Reading a minibinder's interface with a PilZ domain-containing protein

The target is a PilZ domain-containing protein from Alphaproteobacteria.

Target sequence: MVSEGVRTVLSSMRKHNRRTMVQPAVLGIGSFDFECTAYDVSLGGIRIKADLPVERNASVYVQMRHRLRQNAKVVWAADGFMGLRFIDPPEKVKMGLGSLSNGLN

Starting minibinder sequence: SDYSPEKEEAMEQIVTDTIKEAAAKVKALGGLSEEEFQEIMADTASEILFRLVAIMTPKQRDDFLGSLGGGEEFEPLVEFVAREVRRLLAQ

The predicted pose of the binder on its target:
């Protein structure tokens, strides 16, 4: 019952379609940069893997090779993954993602 | 892929137990601001994810965390946790 509530919430609340990928990226925290891997992206957010002890709500940026930085907040972390919510407007995100944003709403 | 009935039951128990732990923590601390309460709820939601993936196969983890996606889909989970915790505290 409760786990079904969780599944229902997760499955019903997708606001953006997503692109699945495995691409190198940089996670910026304060004045430091860390190598990480991006796994999927939407105009609203990105899921990365970086085994780092980052607090939720931390202000970060993420940048894939030859693309613009995207400002984001850390909203969840599990299994070495973290979910980042973009805080930039969707049009700026689209510009920063370049061709990765093709077909994304 | 699909979860067995036994695994689904274990997943429900994980969610129930983690929410009960959060309610007990809130009760013990007392006097929380709304901001402090919401932070505990987000921590609880994150702990739920951690505990769920721990009983999953690698394929199941990929499917589950992939369906979660980026950070935008996390907020409804936090709201769900908050509602359940408040329900327990009102008993």
């Amino acid at each position: 019952m409760v786990s079904e509530g969780v599944r229902t919430v997760l499955s019903s609340m997708r606001k953006h379609n997503r692109r699945t990928m495995v691409q190198p990226a940089v996670l910026g925290i304060g004045s430091f940069d860390f190598e990480c891997t991006a796994y999927d992206v939407s105009l609203g957010g990105i899921r990365i893997k970086a085994d780092l002890p980052v607090e939720r709500n931390a202000s970060v940026y993420v940048q894939m090779r030859h693309r613009l930085r995207q400002n984001a907040k850390v909203v969840w972390a599990a299994d070495g993954f973290m979910g980042l919510r973009f805080i930039d407007p969707p049009e700026k995100v689209k510009m920063g993602l370049g061709s990765l944003s093709n077909g994304l709403n | 892929s699909d979860y067995s009935p036994e695994k689904e039951e274990a997943m429900e128990q994980i969610v129930t137990d983690t929410i009960k732990e959060a309610a007990a923590k809130v009760k013990a601390l007392g006097g929380l601001s709304e901001e402090e309460f919401q932070e505990i709820m987000a921590d609880t939601a994150s702990e739920i994810l951690f505990r769920l993936v721990a009983i999953m196969t690698p394929k199941q983890r990929d499917d589950f965390l992939g369906s979660l996606g980026g950070g935008e889909e996390f907020e409804p989970l936090v709201e769900f946790v908050a509602r359940e915790v408040r329900r327990l505290l009102a008993q």

None of these binders was made or tested; their structures and binding effects are all predictions.

Would the L49F and E72Y mutant engage the target better than its parent, the starting design? No, the parent is predicted to bind better. The substitutions lie in the binder's second and fourth helices, but neither design can be placed reliably on the target, so contacts cannot explain the difference.

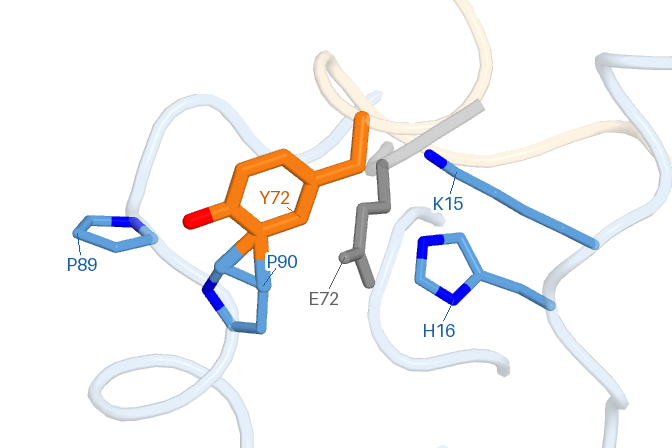
E72Y, with the parent laid onto the mutant's pose, shows the old side chain in gray, the new one in orange and target K15, H16, P89 and P90 in blue. Dashes in these pictures mark polar contacts in a single prediction; the text goes by what most predictions agree on, which may be fewer bonds.

Is G70P likely to harm binding? Yes, in this parent it is predicted to be harmful. Proline restricts the loop between the binder's third and fourth helices, but with the binding mode uncertain before and after, the cause is unclear.

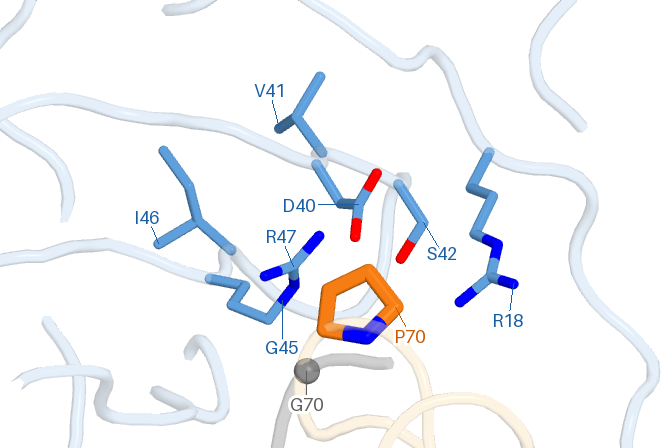
G70P is shown with target R18, D40, V41, G45 and I46.

True or false: with F64Y and E72K, the binder no longer binds as well as the parent? False; predicted binding is about the same. In the mutant, Y64 in the third helix rests against target R14, while K72 only grazes target N105. These contacts bring no overall advantage, and the starting design remains the parent.

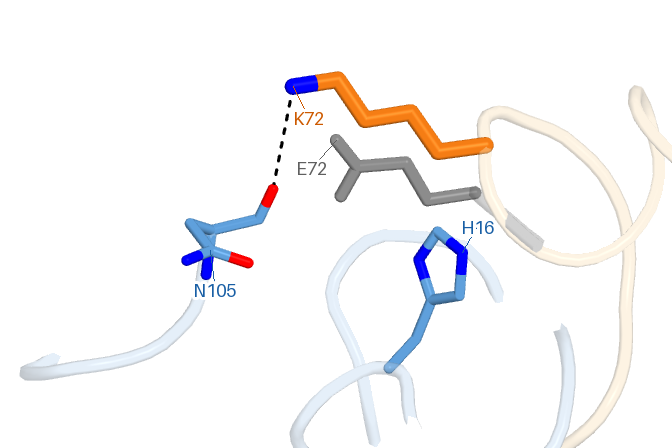
E72K is shown with target H16 and N105, with the parent laid onto the mutant's pose.

What is the binding outcome of G71E? A predicted reduction. The substitution adds a negative charge to the binder's loop, but neither design settles into a dependable pose from which to read a reason.

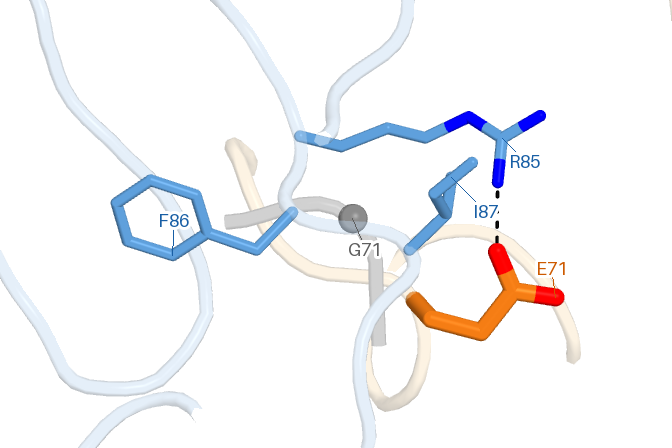
G71E is shown with target R85, F86 and I87, with the parent laid onto the mutant's pose.

Would S46N strengthen the binder's grip? Yes, the predicted gain is large. The binder now has a defined pose, in which N46, in its second helix, lies against target R56 and hydrogen-bonds to the backbone of target A77. Asparagine's amide plausibly reaches a partner that the shorter serine cannot. This mutant becomes the parent.

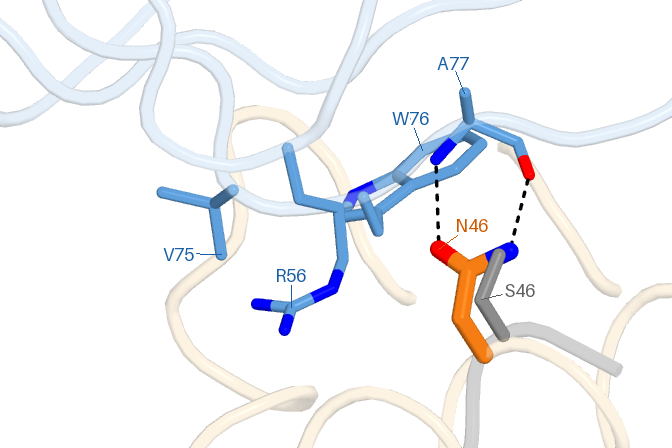
S46N is shown with target R56, V75, W76 and A77.

Suppose N46I and G69W go in together: what happens to binding? It is predicted to fall steeply, and the pose becomes uncertain again. Isoleucine cannot make asparagine's hydrogen bond to target A77, and tryptophan adds bulk where the backbone of binder G69, in the loop, bonds to target W76. Either substitution could be responsible.

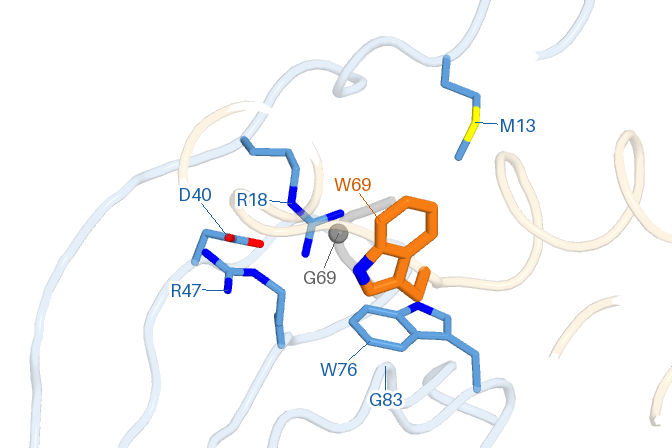
G69W is shown with target M13, R18, D40, R47 and W76, with the mutant laid onto the parent's pose.

Would the M11D and D43E mutant be preferred over the parent? No, the parent is expected to bind better. In the binder's first helix, position 11 loses its faint contact with target L10. In the second, D43 forms a salt bridge with target R56, whereas E43 hardly meets it, suggesting that length matters as well as charge. Binder S67 also leaves target M13, and a new bridge from binder E73 to target R18 does not compensate.

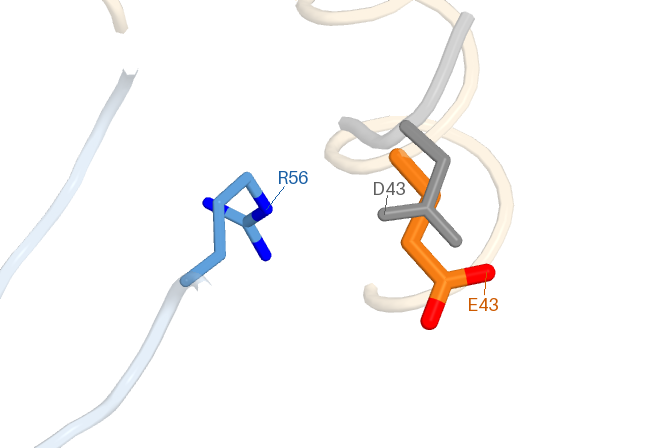
D43E is shown with target R56.

Are A42Q and E72D likely to be harmful? Yes, and the predicted harm is large. The contacts explain little of it. Q42, in the binder's second helix, gains a hydrogen bond to target R56, and D72 keeps both the salt bridge to target R18 and the hydrogen bond to target S42. The shorter acid does lose its packing against target H16, but neither substitution can be blamed alone.

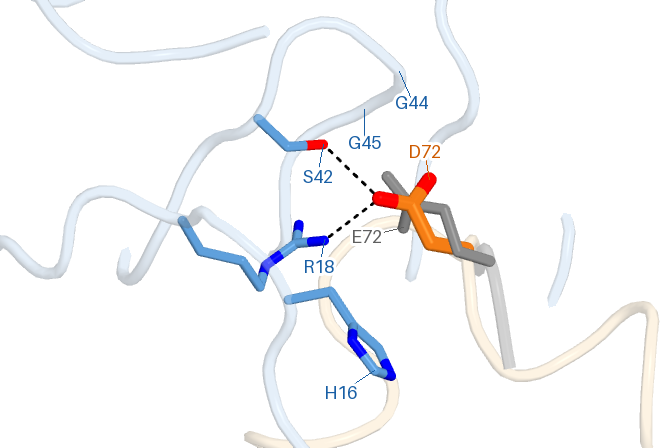
E72D is shown with target H16, R18 and S42.

True or false: D62M with G71I binds less well than the parent? False; it is predicted to bind better. M62, in the binder's third helix, turns a glancing contact with target F81 into close packing, and I71 in the loop nestles against target G44, V75 and R85. Both plausibly help by burying nonpolar surface. Binder G70 also gains a backbone hydrogen bond to target W76, and binder E73 a salt bridge to target R18, though contacts with target R7 and R14 are lost. Both substitutions carry forward.

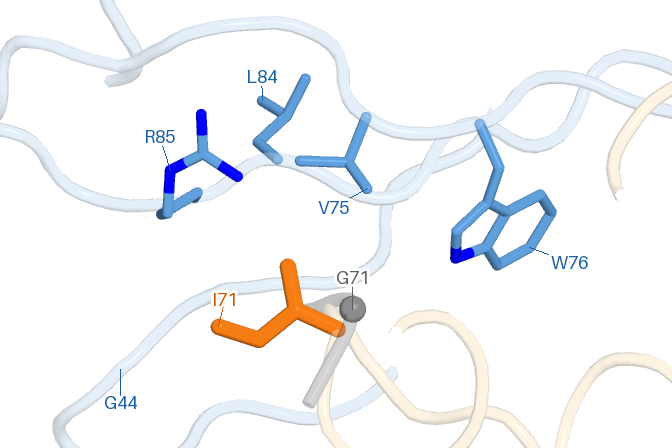
G71I is shown with target G44, V75, W76 and R85.

What do L65D and E73V do to binding? They bring a large predicted reduction, leaving no reliable pose. In the parent, L65 in the third helix sits against target W76, A78 and F81, while E73 in the fourth pairs with target R14 and R18. The mutant puts charge on a hydrophobic patch and removes it beside two arginines, so either half could be costly.

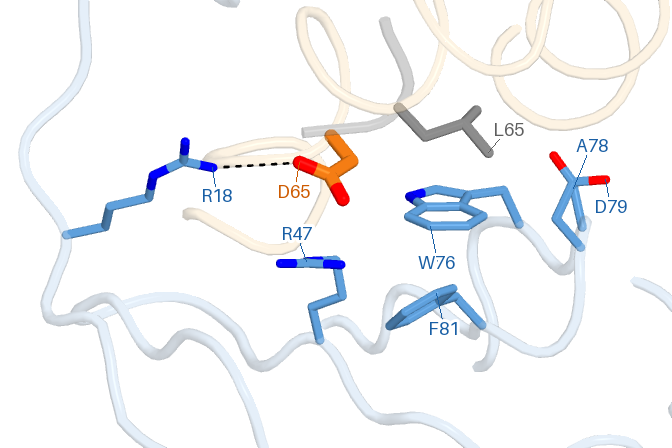
L65D is shown with target W76, A78, D79 and F81.

Would M11W tighten the binder's hold? No, the modelled hold is far weaker. Neither side chain contacts the target consistently here, and the only gain is a hydrogen bond from binder S67 to target R14. The contacts do not account for the loss, though the bulky ring might disturb the binder's own packing.

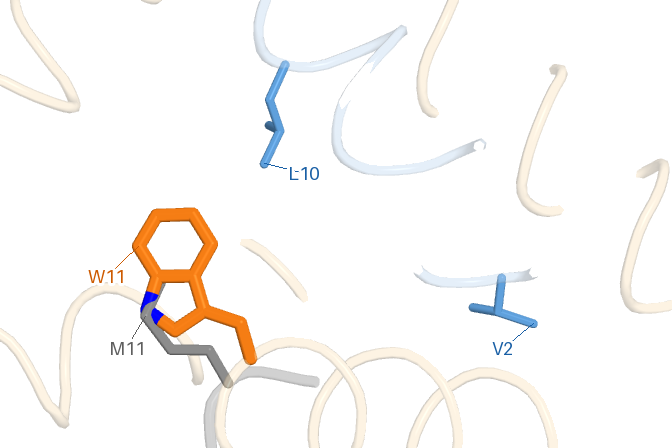
M11W is shown with target V2 and L10.

If F50V is introduced, what happens to binding? It is predicted to increase. F50, in the binder's second helix, has no lasting contact with the target, whereas V50 fits against target A78. The smaller side chain may let the helix sit more snugly there, although binder F80 loses contact with target V9. F50V joins the parent.

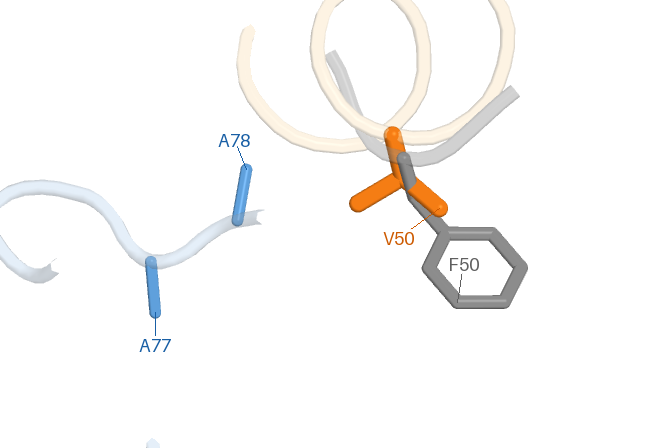
F50V is shown with target A77 and A78.

Would the M11R and S67R mutant be favored over this parent? No; neither is predicted to bind better. Binder M11, which now rests on target L10, gives way to a positive charge near target R7, while R67 in the third helix stays as peripheral as the serine. Binder E12 gains hydrogen bonds to the backbone of target V2 and S3, perhaps offsetting any repulsion. The parent is kept.

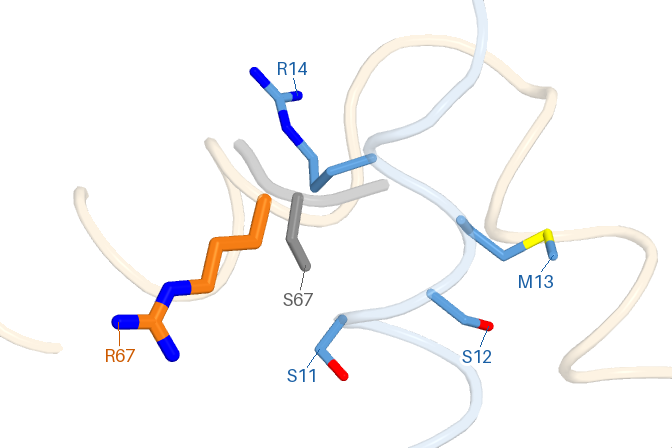
S67R is shown with target S11, S12, M13 and R14.

Is D43E together with L68Y likely to hurt? Yes, predicted binding is weaker. E43 again gives up the salt bridge to target R56. Y68, in the binder's third helix, keeps leucine's contact with target W76 and adds a backbone hydrogen bond, but binder G70 loses its backbone bonds to target D40 and W76. The shared D43E is a suspect in both of its mutants, although it is never tested alone.

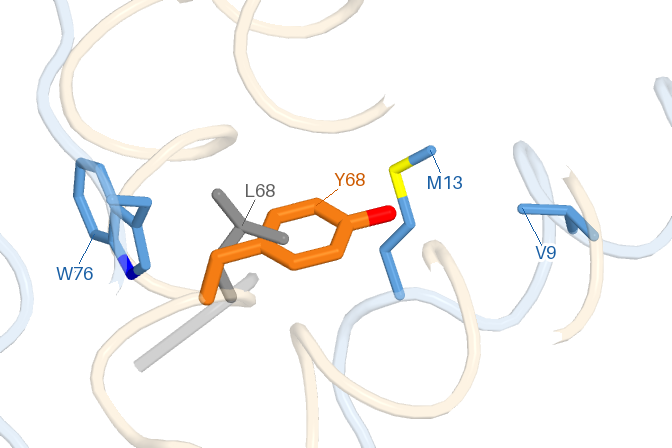
L68Y is shown with target V9, M13 and W76.

True or false: E72R leaves the binder less able to bind than the parent? True, it is predicted to bind less well. Binder E72 forms a salt bridge with target R18 and a hydrogen bond with target S42. Arginine loses both and sets positive charge against positive charge. The pose shifts, plausibly through repulsion, and new contacts from binder Y3 and E8 to target R14 do not make up the difference.

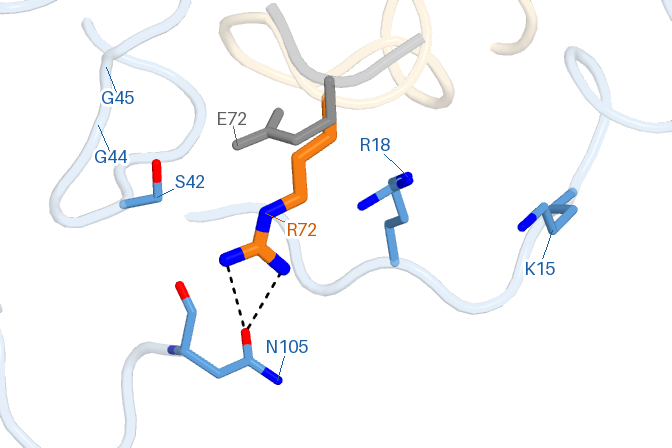
E72R is shown with target K15, R18 and S42.

What is the outcome of G70P combined with P76K? A predicted improvement. Binder P70 fits against target D40, V41, G45 and I46, keeping the backbone hydrogen bond to target W76 but not the one to D40. Elsewhere, binder Y3 and E8 engage target R14, while binder E72 loses its bridge to target R18. Binder position 76, in the fourth helix, makes no stable contact either way, so the new proline ring is the more visible explanation. Yet G70P alone hurts the starting design, so any benefit seems to depend on the intervening substitutions or on P76K. Both carry forward.

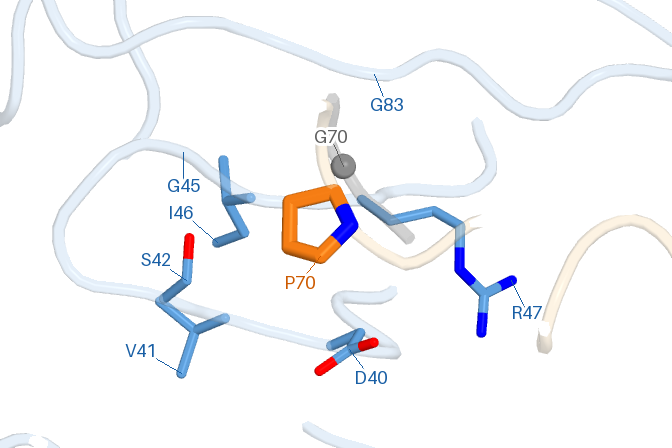
G70P is shown with target D40, V41, G45 and I46.

Would G66L and E75M strengthen the grip? No, they are predicted to weaken it. L66, in the binder's third helix, gains contacts with target Y39 and R47, but M75 in the fourth forfeits glutamate's salt bridge to target R85. Binder P70, I71 and E72 also lose contacts with target V41, G44 and S42, respectively. The missing charge, a displaced loop or both may outweigh the new packing.

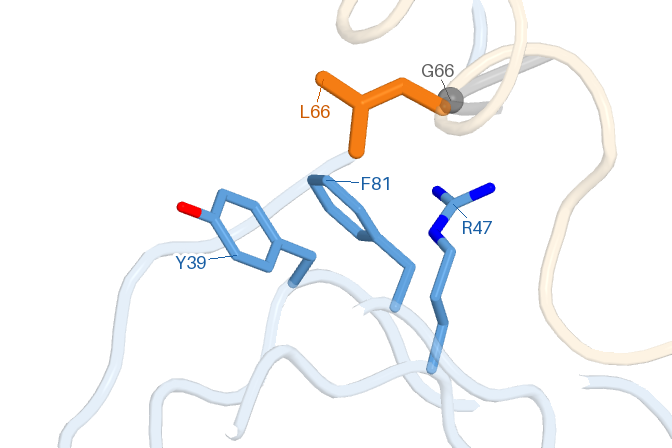
G66L is shown with target Y39, R47 and F81.

Suppose the substitution is I71V: what happens then? Predicted binding stays put. Valine, one carbon smaller, no longer reaches target G44 but still leans on target V75 and R85, which suggests that the G44 contact is dispensable. The parent keeps isoleucine.

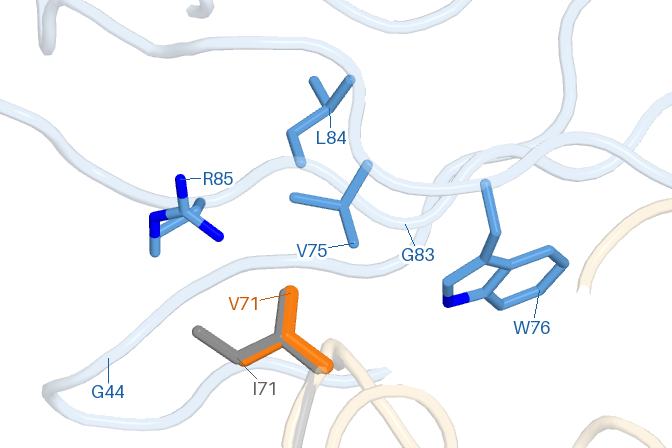
I71V is shown with target G44, V75 and R85.

Would the R87H mutant be preferred over the parent? No; the two are expected to bind about equally. R87, in the binder's fourth helix, only brushes target M1 and V2, so there is probably little to lose when histidine lets go. Binder L52 also parts from target L10 without evident cost. The parent is retained.

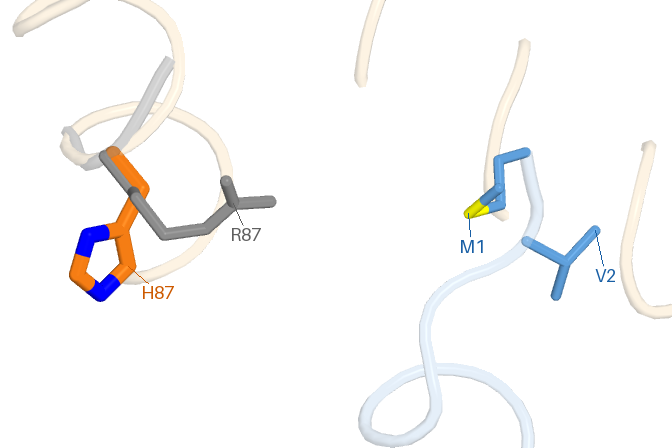
R87H is shown with target M1 and V2.

The best design overall carries S46N, F50V, D62M, G70P, G71I and P76K. It is predicted to bind far better than the starting design, and its interface is modelled with confidence.

Final sequence: SDYSPEKEEAMEQIVTDTIKEAAAKVKALGGLSEEEFQEIMADTANEILVRLVAIMTPKQRMDFLGSLGPIEEFEKLVEFVAREVRRLLAQ

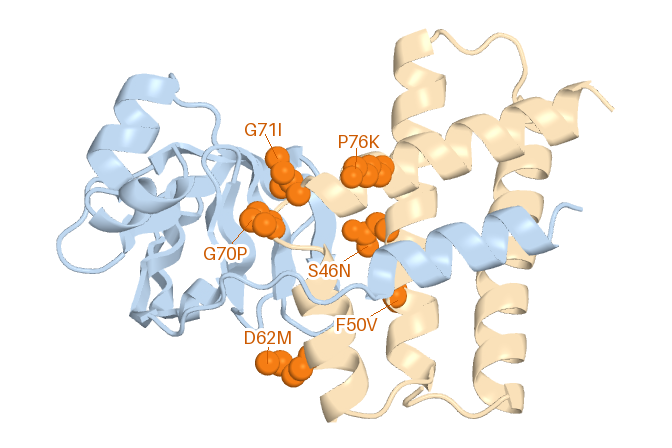
The whole final complex shows the target in pale blue and the binder in pale orange, with side chains that differ from the start as orange spheres.

What, then, does this target want from a binder? The predictions favor hydrophobic cover for the strand surface around target V75, W76, A78 and F81, supplied by binder L49, M62, L65, L68 and F74, with valine preferred to phenylalanine at binder position 50. In the binder's loop they favor isoleucine or valine at 71 and, in the context of the other retained substitutions, proline at 70. Binder M11, V15, F64, L77 and F80 provide further nonpolar cover for the target helix bearing V6, V9, L10 and M13.

Among polar residues, the clearest predicted preference is asparagine at binder position 46, bonded to the backbone of target A77. The favored design also meets the target's arginines with acids: binder E39 and D43 face target R56, binder E75 faces target R85, and binder E8 and E12 face target R14 and R7. Glutamate is favored at binder position 72, beside target S42.

The predictions argue against arginine at binder position 72 and tryptophan at 11 and, at least in the starting design, glutamate at 71. Less certainly, because these substitutions come in pairs, they discourage charge at binder position 65, bulk at 66 or 69, a change of acid length at 43 or 72, and nonpolar replacements for binder N46, E73 or E75.